Side Chains at the Interface of a Minibinder and a Phospholipase

The surface covered by the binder consisted mostly of loops and strands, with exposed aromatic and aliphatic side chains among several glycines. It belonged to a phospholipase from the FCB group of bacteria, and the binder was a helical protein of 87 residues. Every structure and effect described here was predicted by a model, and binding was never measured.

Target sequence: MTTASLHTAIREPRQPGDRRPPLLIVLHGYGSDEADLLGLADYLDPRFRVIAARAPLPLDMGGHAWFPIEFTVAGVVVDYEVGERSLDQLSRLLTQLQQDSGNDAGDTVVLGFSQGGAMALELLLRRPDDIGGVAFLSGLWSKKRMPAEPASAGVRGKPVLQTHGVGDPLIPIAEARISRDLFGELGVELTYQEYDMGHQIDADCLRDLSDWLRVRIDGD

Starting binder: SKEDIKKEMVEILRKIMEKAKDNPLINKLGKELIDMLQNGGTETDEQIKKFFQKLLYMLMYFAKAVPDPESWGLFARMMANFFELIN

Here is the predicted structure of the unmutated complex.
């Protein structure tokens, strides 16, 4: 039994609306922590309450991870058993946050960078009725994780933003394009954009991310 | 060969250290990684895991500190050599 909640940091909305604040859960990448993406809150749609979750696995050099990474000749291998335990903790956090605030799918968005992007998508697949959209930033999603029946996964038409740097030295652009095609198989409402950047979120990407988040609150 | 791969990795680390010569952390980590490559610190699975954690941490920090195409190239070349080393 997992007894600990994930550590979180909160940024209250800079511009509250006329209704409860929409919820934005942000998930950092491998070797980082909750402070990394929380700093973006000042540049995103100001109506969101931002919850930055810290991944549960401390790393020896510092920072945290959602799942371990192993290496083979064929590339990076993900320990999905540990990843499932992290996903369980993240799912409980979502439940707790929504129970506390009353947010639902209509005003809950999950944003993940790199490894956090994979976690955001896995959470959507587990909880499609509770999440209104996912921002998948510089992530890699494995064909191995595709549900056996993609058309019945419950995510058809869900808004997903996917961004990636064409110069990303960690996750080559070709891998991002494979992930893009997998999202097409899931039937999500995909917005896909490539940028002249590395493994990062540059100013153009951040502006597009903020605009995409605004649409989640305002609707089309 | 593994020795050729290690020599290439040391060369890349020196280029990273020179490009970020004013950064004490990158230079400290670079020296430690070079030492591990040259003195038998990448021979067991446990050593490889420790080496990689240190390597990735330094590369991520370097890419943030010096965000340009040459730095992305050094990052990518280092990762390619690391995968060859553990083959």
């Amino acid at each position: 039994m997992t007894t600990a909640s994930l550590h979180t940091a909160i940024r209250e909305p800079r511009q509250p609306g006329d209704r409860r604040p929409p919820l934005l859960i942000v998930l950092h990448g491998y070797g980082s922590d909750e402070a990394d993406l929380l700093g973006l809150a000042d540049y995103l749609d100001p109506r969101f309450r931002v919850i930055a979750a810290r991944a549960p696995l401390p790393l020896d050099m510092g920072g945290h991870a959602w799942f371990p990474i192993e290496f083979t000749v064929a590339g990076v291998v993900v320990d999905y058993e540990v990843g499932e335990r992290s996903l369980d903790q993240l799912s409980r956090l979502l439940t707790q946050l929504q129970q506390d605030s009353g947010n639902d799918a209509g005003d809950t968005v999950v944003l993940g960078f790199s490894q956090g992007g994979a976690m955001a998508l896995e959470l959507l697949l587990r909880r499609p009725d509770d999440i209104g959209g996912v921002a998948f930033l510089s992530g890699l999603w494995s064909k191995k994780r595709m549900p056996a029946e993609p058309a019945s996964a419950g995510v058809r038409g869900k808004p997903v933003l996917q961004t990636h740097g064409v110069g990303d030295p960690l996750i080559p652009i070709a891998e991002a394009r494979i992930s893009r095609d997998l999202f097409g198989e899931l039937g999500v409402e995909l917005t896909y954009q490539e940028y002249d950047m590395g493994h990062q979120i540059d100013a153009d990407c951040l502006r597009d991310l903020s605009d995409w988040l605004r649409v989640r609150i305002d609707g089309d | 060969s593994k020795e050729d791969i290690k020599k290439e990795m040391v060369e890349i680390l020196r280029k990273i250290m020179e490009k970020a010569k004013d950064n004490p952390l990158i230079n400290k980590l670079g020296k430690e990684l070079i030492d591990m490559l040259q003195n038998g610190g990448t021979e067991t699975d446990e050593q490889i895991k420790k080496f990689f954690q240190k390597l990735l941490y330094m590369l991520m920090y370097f890419a943030k500190a010096v965000p340009d195409p040459e730095s992305w190239g050094l990052f990518a070349r280092m990762m390619a050599n690391f995968f060859e080393l553990i083959n």

In the starting model, the binder's third and fourth helices lay across target Tyr30, Met61 and Phe71, and over the target loops carrying Pro169, Leu170 and Met197. Each step made one edit to the parent, the best design up to that point, and was judged against it.

The first step changed Ile86 to Ala in helix 4, where the isoleucine had rested on target Phe71. Predicted affinity rose, and the variant became the parent. Alanine still reached Phe71, while binder Gln53 gained hydrogen bonds to target Tyr30 and the Ile69 backbone, and binder Tyr57 to the backbone of target Met61. The smaller side chain may have let helix 3 settle more closely.

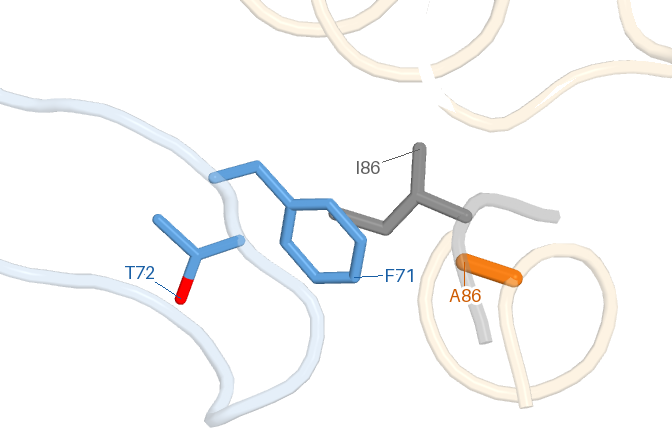
Ile86 to Ala beside target Phe71 and Thr72, with the old side chain gray, the new one orange and target residues blue. Here and below, any dashes link polar atoms that lie close in one sampled model; some don't hold up in repeat predictions, and the text doesn't count them.

Phe75 to Arg replaced a helix 4 ring that lay against target Pro169 and Leu170. The edit was computed to be strongly unfavorable, and the binder could no longer be placed reliably. A charge probably fared badly on this nonpolar patch, which offered little to compensate for shedding its water.

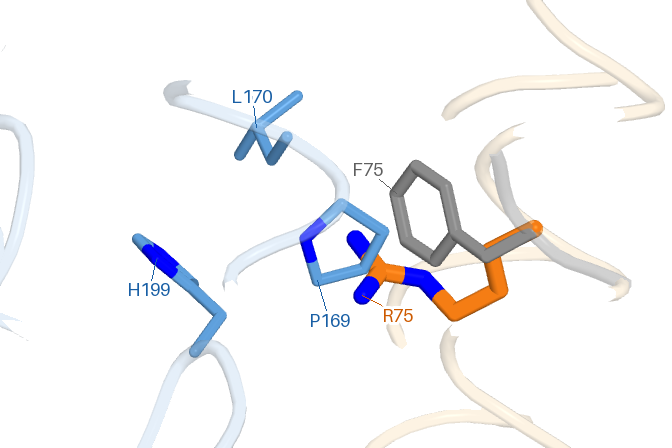
Phe75 to Arg, laid onto the parent's pose, with target Pro169, Leu170 and His199.

Trp72 to Gln, also in helix 4, altered a residue that covered target Gly167, Pro169, Met197 and Gly198. This variant underperformed in silico. Glutamine only grazed target Gly198, His199 and Gln200, and several helix 3 contacts shifted, with binder Gln53 losing its hydrogen bond to target Tyr30. Glycines leave backbone exposed, and a broad, flat indole likely covered it better than a narrow amide.

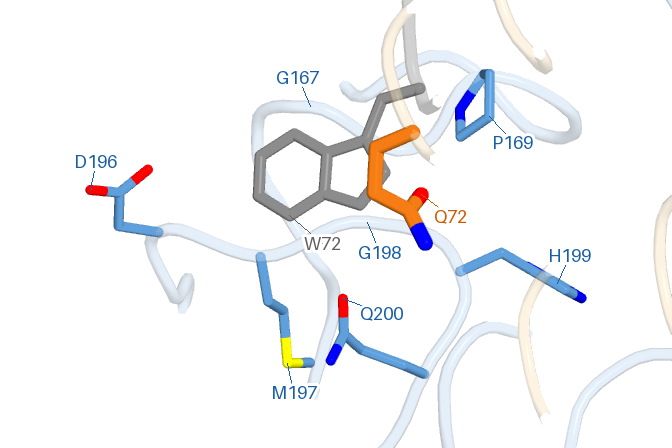
Trp72 to Gln near target Gly167, Pro169 and the loop from Asp196 to Gln200.

In helix 3, Tyr57 to Phe removed the hydroxyl from a residue that touched target Met61 and Gly62 and hydrogen bonded to the Met61 backbone. Predicted affinity was about unchanged, so the parent stayed. Phenylalanine lost the bond but kept the packing and also met target Gly31, suggesting that the ring did most of the work.

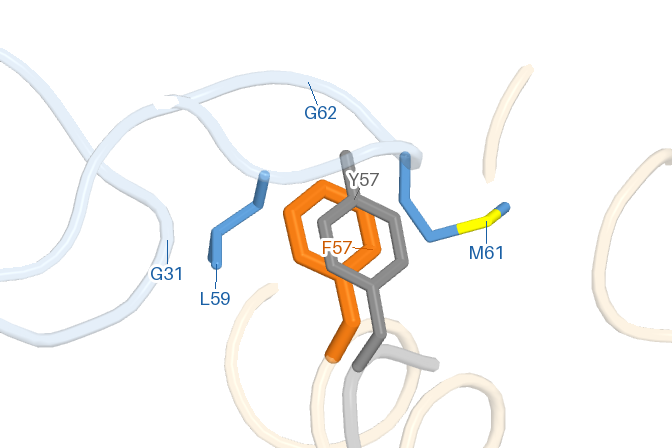
Tyr57 to Phe among target Gly31, Leu59, Met61 and Gly62.

Leu56 to Phe enlarged a helix 3 side chain seated against target Tyr30 and Ile69. Predicted affinity fell sharply. The model gave no trustworthy arrangement of the complex, so new contacts could not be read. The rigid ring was perhaps too bulky for the space that leucine filled.

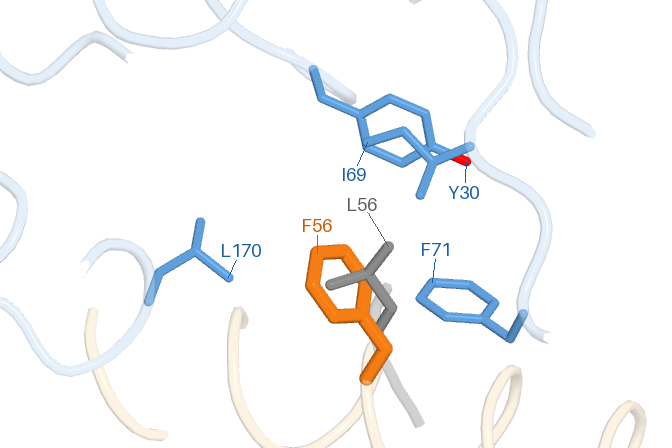
Leu56 to Phe with target Tyr30, Ile69, Phe71 and Leu170.

Trp72 to Gly stripped away the indole that spanned the target's Pro169 and Met197 loops. The edit was predicted to be harmful. Only a faint contact with Pro169 remained, and, as with glutamine, lost coverage was the likely cost.

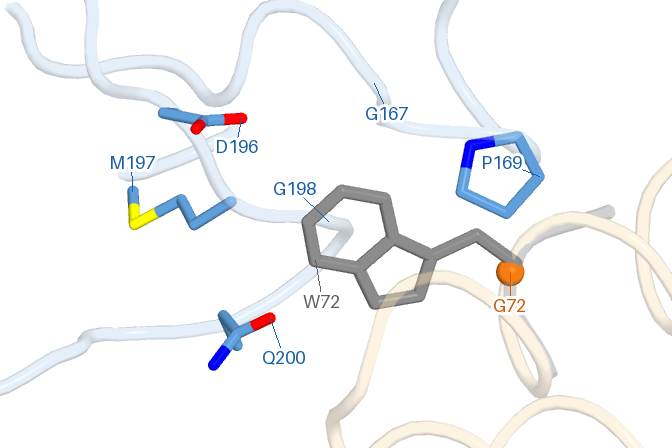
Trp72 to Gly opposite target Gly167, Pro169, Met197 and Gly198.

The next step changed Met60 to Leu in helix 3, where methionine contacted target Tyr30 and Leu170. The variant outperformed the parent in silico and replaced it. Leucine touched only Tyr30, so added contacts did not explain the gain. A less flexible side chain may have given up less freedom on burial.

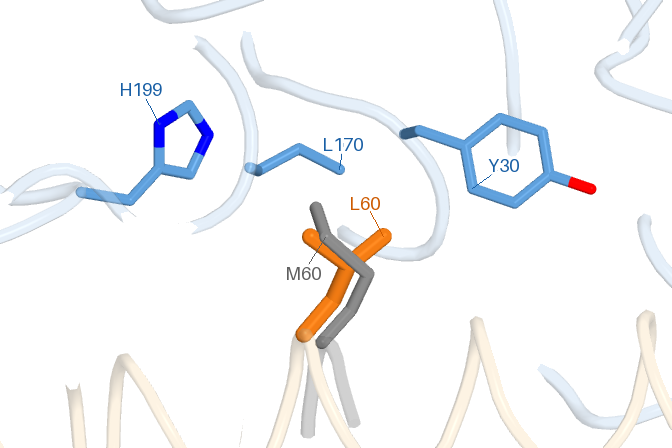
Met60 to Leu near target Tyr30, Leu170 and His199.

Phe52 to Met exchanged a helix 3 ring nestled among target Ile69, Glu70, Phe71 and Val76. This was computed to be unfavorable. Methionine retained only Phe71, and although helix 4 picked up some packing, binder Ile48 lost target Phe71 and binder Gln53 lost its bond to target Tyr30. A flexible chain apparently could not fill this site as the ring had.

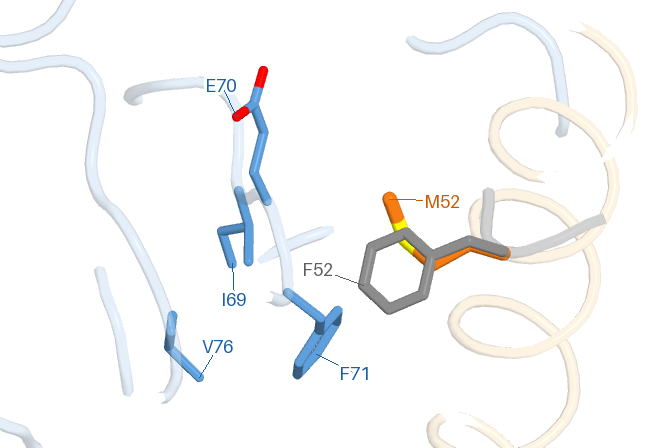
Phe52 to Met against target Ile69, Glu70, Phe71 and Val76.

Phe75 to Ile returned to the binder ring lying on target Pro169 and Leu170. Predicted affinity rose, and the edit was kept. Isoleucine held both contacts, while binder Leu60 reached target Leu170 and binder Tyr57 added a hydrogen bond to the backbone of target Gly62. Taken with the arginine result, this suggested a site that suited a compact hydrophobic group.

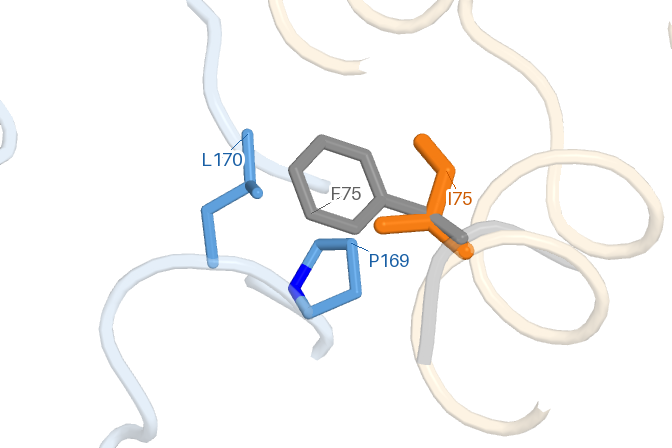
Phe75 to Ile beside target Pro169 and Leu170.

Lys49 to Tyr altered a helix 3 residue that just brushed target Phe71. The variant underperformed in silico. Tyrosine found no lasting partner, and binder Ile48 lost target Phe71, binder Phe52 lost target Glu70, and binder Tyr57 lost its bond to the target Met61 backbone. The ring may have disturbed the seating of the helix.

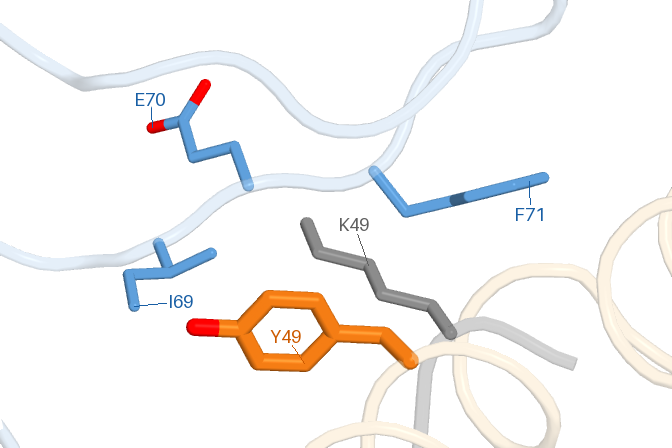
Lys49 to Tyr near target Ile69, Glu70 and Phe71.

Ala76 to Val added bulk in helix 4, where alanine scarcely reached target Pro169. The edit was predicted to be harmless, but brought no advantage and was dropped. Valine made fuller contact with Pro169, which seemingly added little.

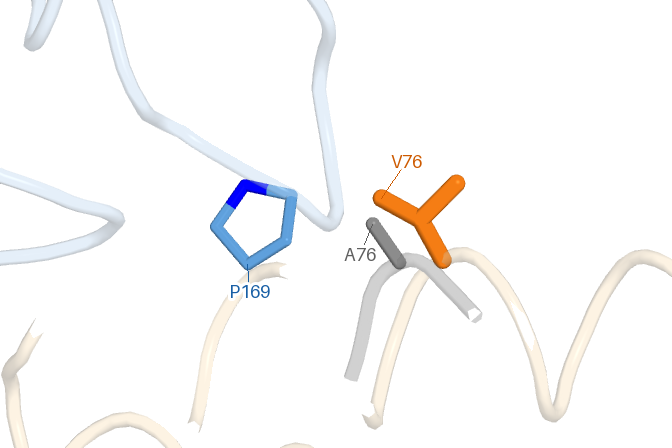
Ala76 to Val beside target Pro169.

Tyr61 to Lys replaced a helix 3 ring in marginal contact with target Gly31. It was computed to be favorable and passed into the parent. Lysine formed a hydrogen bond to the Gly31 backbone, probably because its flexible chain could bring an amino group to a carbonyl that tyrosine had left unused.

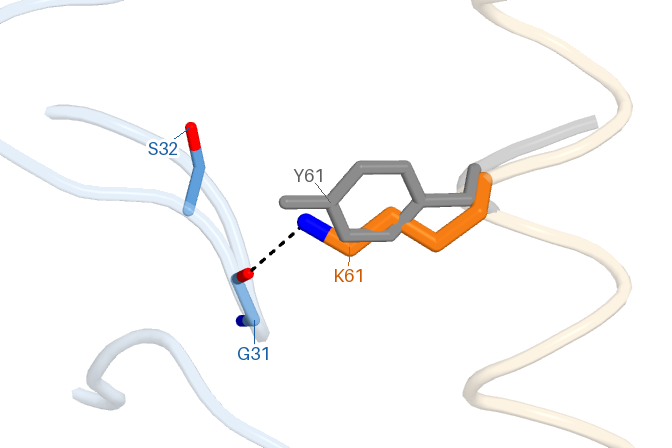
Tyr61 to Lys with target Gly31 and Ser32.

Ala76 to Gly removed the binder methyl group at the fringe of target Pro169. Predicted affinity held about level, and alanine stayed. Glycine kept a similarly light contact, and since valine had also been neutral, this position appeared tolerant of small residues.

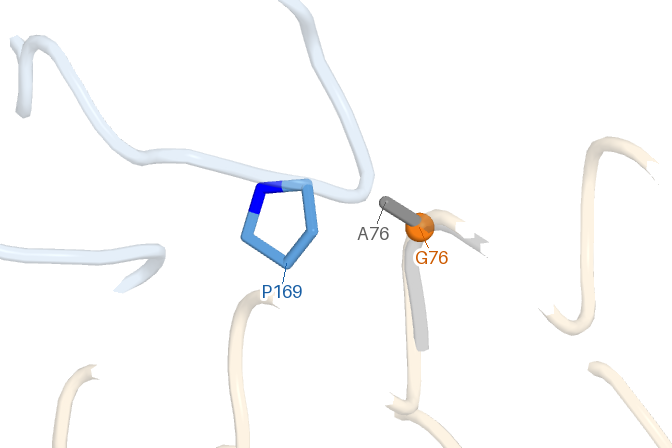
Ala76 to Gly beside target Pro169.

Asp45 to Ala removed a charge early in helix 3 that had skimmed target Val73. The edit was computed to be neutral and was not retained. Alanine made no persistent contact with the target, consistent with a peripheral position.

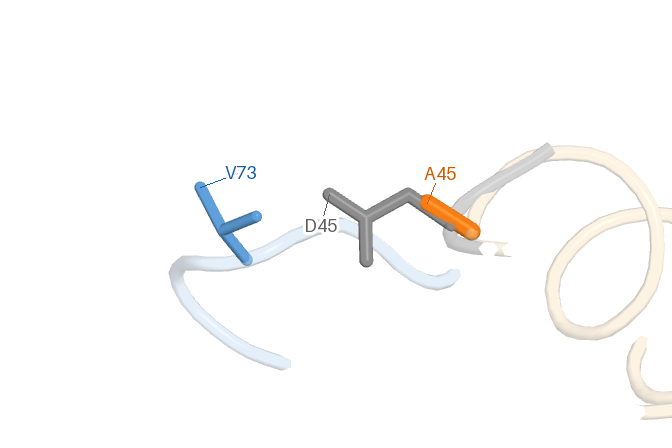
Asp45 to Ala near target Val73.

Asn27 to Gln lengthened a helix 2 side chain that had no stable partner on the target. The variant roughly matched the parent in silico and was set aside. Glutamine found no partner either, presumably because it lay away from the interface.

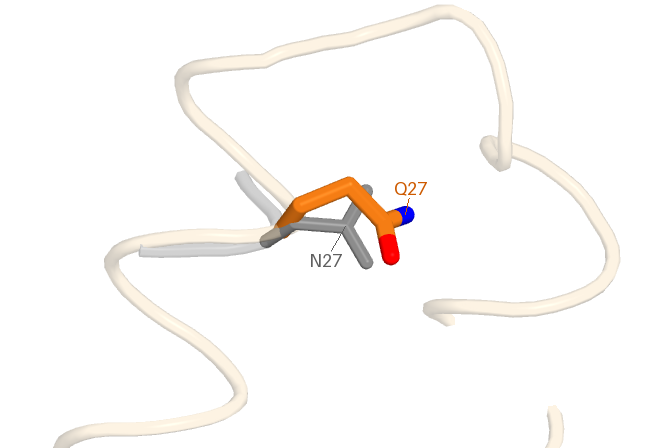
Asn27 to Gln, with no target residue close enough to draw.

Phe52 to His changed the binder ring that sat among target Ile69, Glu70, Phe71 and Val76. Predicted affinity fell. Histidine kept Glu70 and Phe71 and hydrogen bonded to the Phe71 backbone, but lost Ile69 and Val76. Nearby packing also rearranged, with binder Ile48 and Phe82 leaving target Phe71 as binder Leu56 and Met79 met it. As with methionine, poorer hydrophobic filling was the likely cause, and the new bond did not appear to repay it.

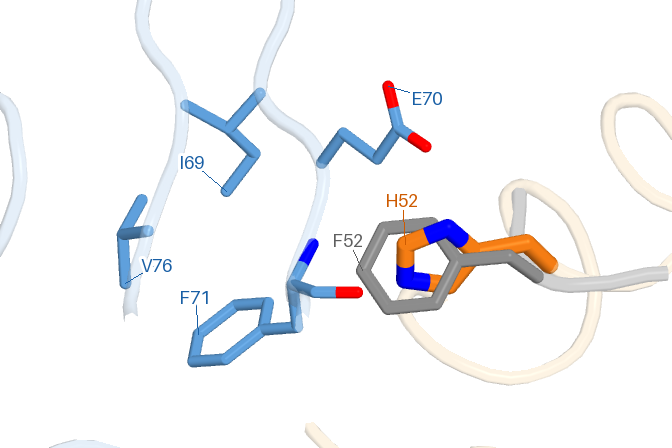
Phe52 to His against target Ile69, Glu70, Phe71 and Val76.

The best design overall combined Ile86 to Ala, Met60 to Leu, Phe75 to Ile and Tyr61 to Lys. It far outperformed the starting binder in silico, and its interface was modelled with confidence.

Final binder: SKEDIKKEMVEILRKIMEKAKDNPLINKLGKELIDMLQNGGTETDEQIKKFFQKLLYMLLKFAKAVPDPESWGLIARMMANFFELAN

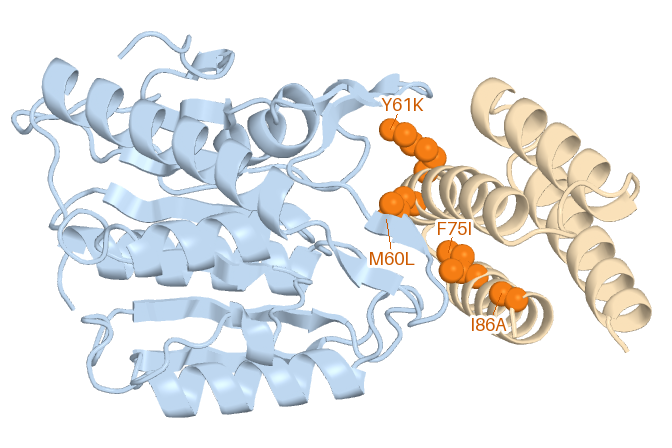
The final complex, with the target pale blue, the binder pale orange and side chains that differ from the start as orange spheres.

The predictions favored a hydrophobic face on helices 3 and 4, with each side chain sized to its site. Large aromatics did best at binder Phe52, on the target strands around Phe71, and at binder Trp72, across the target's Pro169 and Met197 loops. Aliphatic residues were preferred elsewhere on the binder: Leu56 and Leu60 against target Tyr30, Ile75 against target Pro169 and Leu170, and a small Ala86 beside target Phe71. Either tyrosine or phenylalanine served at binder position 57.

Around that face, the predictions favored binder Lys61 as a donor to the target backbone. The final model also had hydrogen bonds from binder Gln53, a salt bridge from binder Lys64 to target Asp36, and binder Ile48, Phe82 and Phe83 around target Phe71, although none of these positions was varied. The edits tried at binder positions 27, 45 and 76 mattered little. The changes to avoid, by prediction, were above all arginine at 75 and phenylalanine at 56, followed by smaller or more polar replacements at 52 and 72, and tyrosine at 49.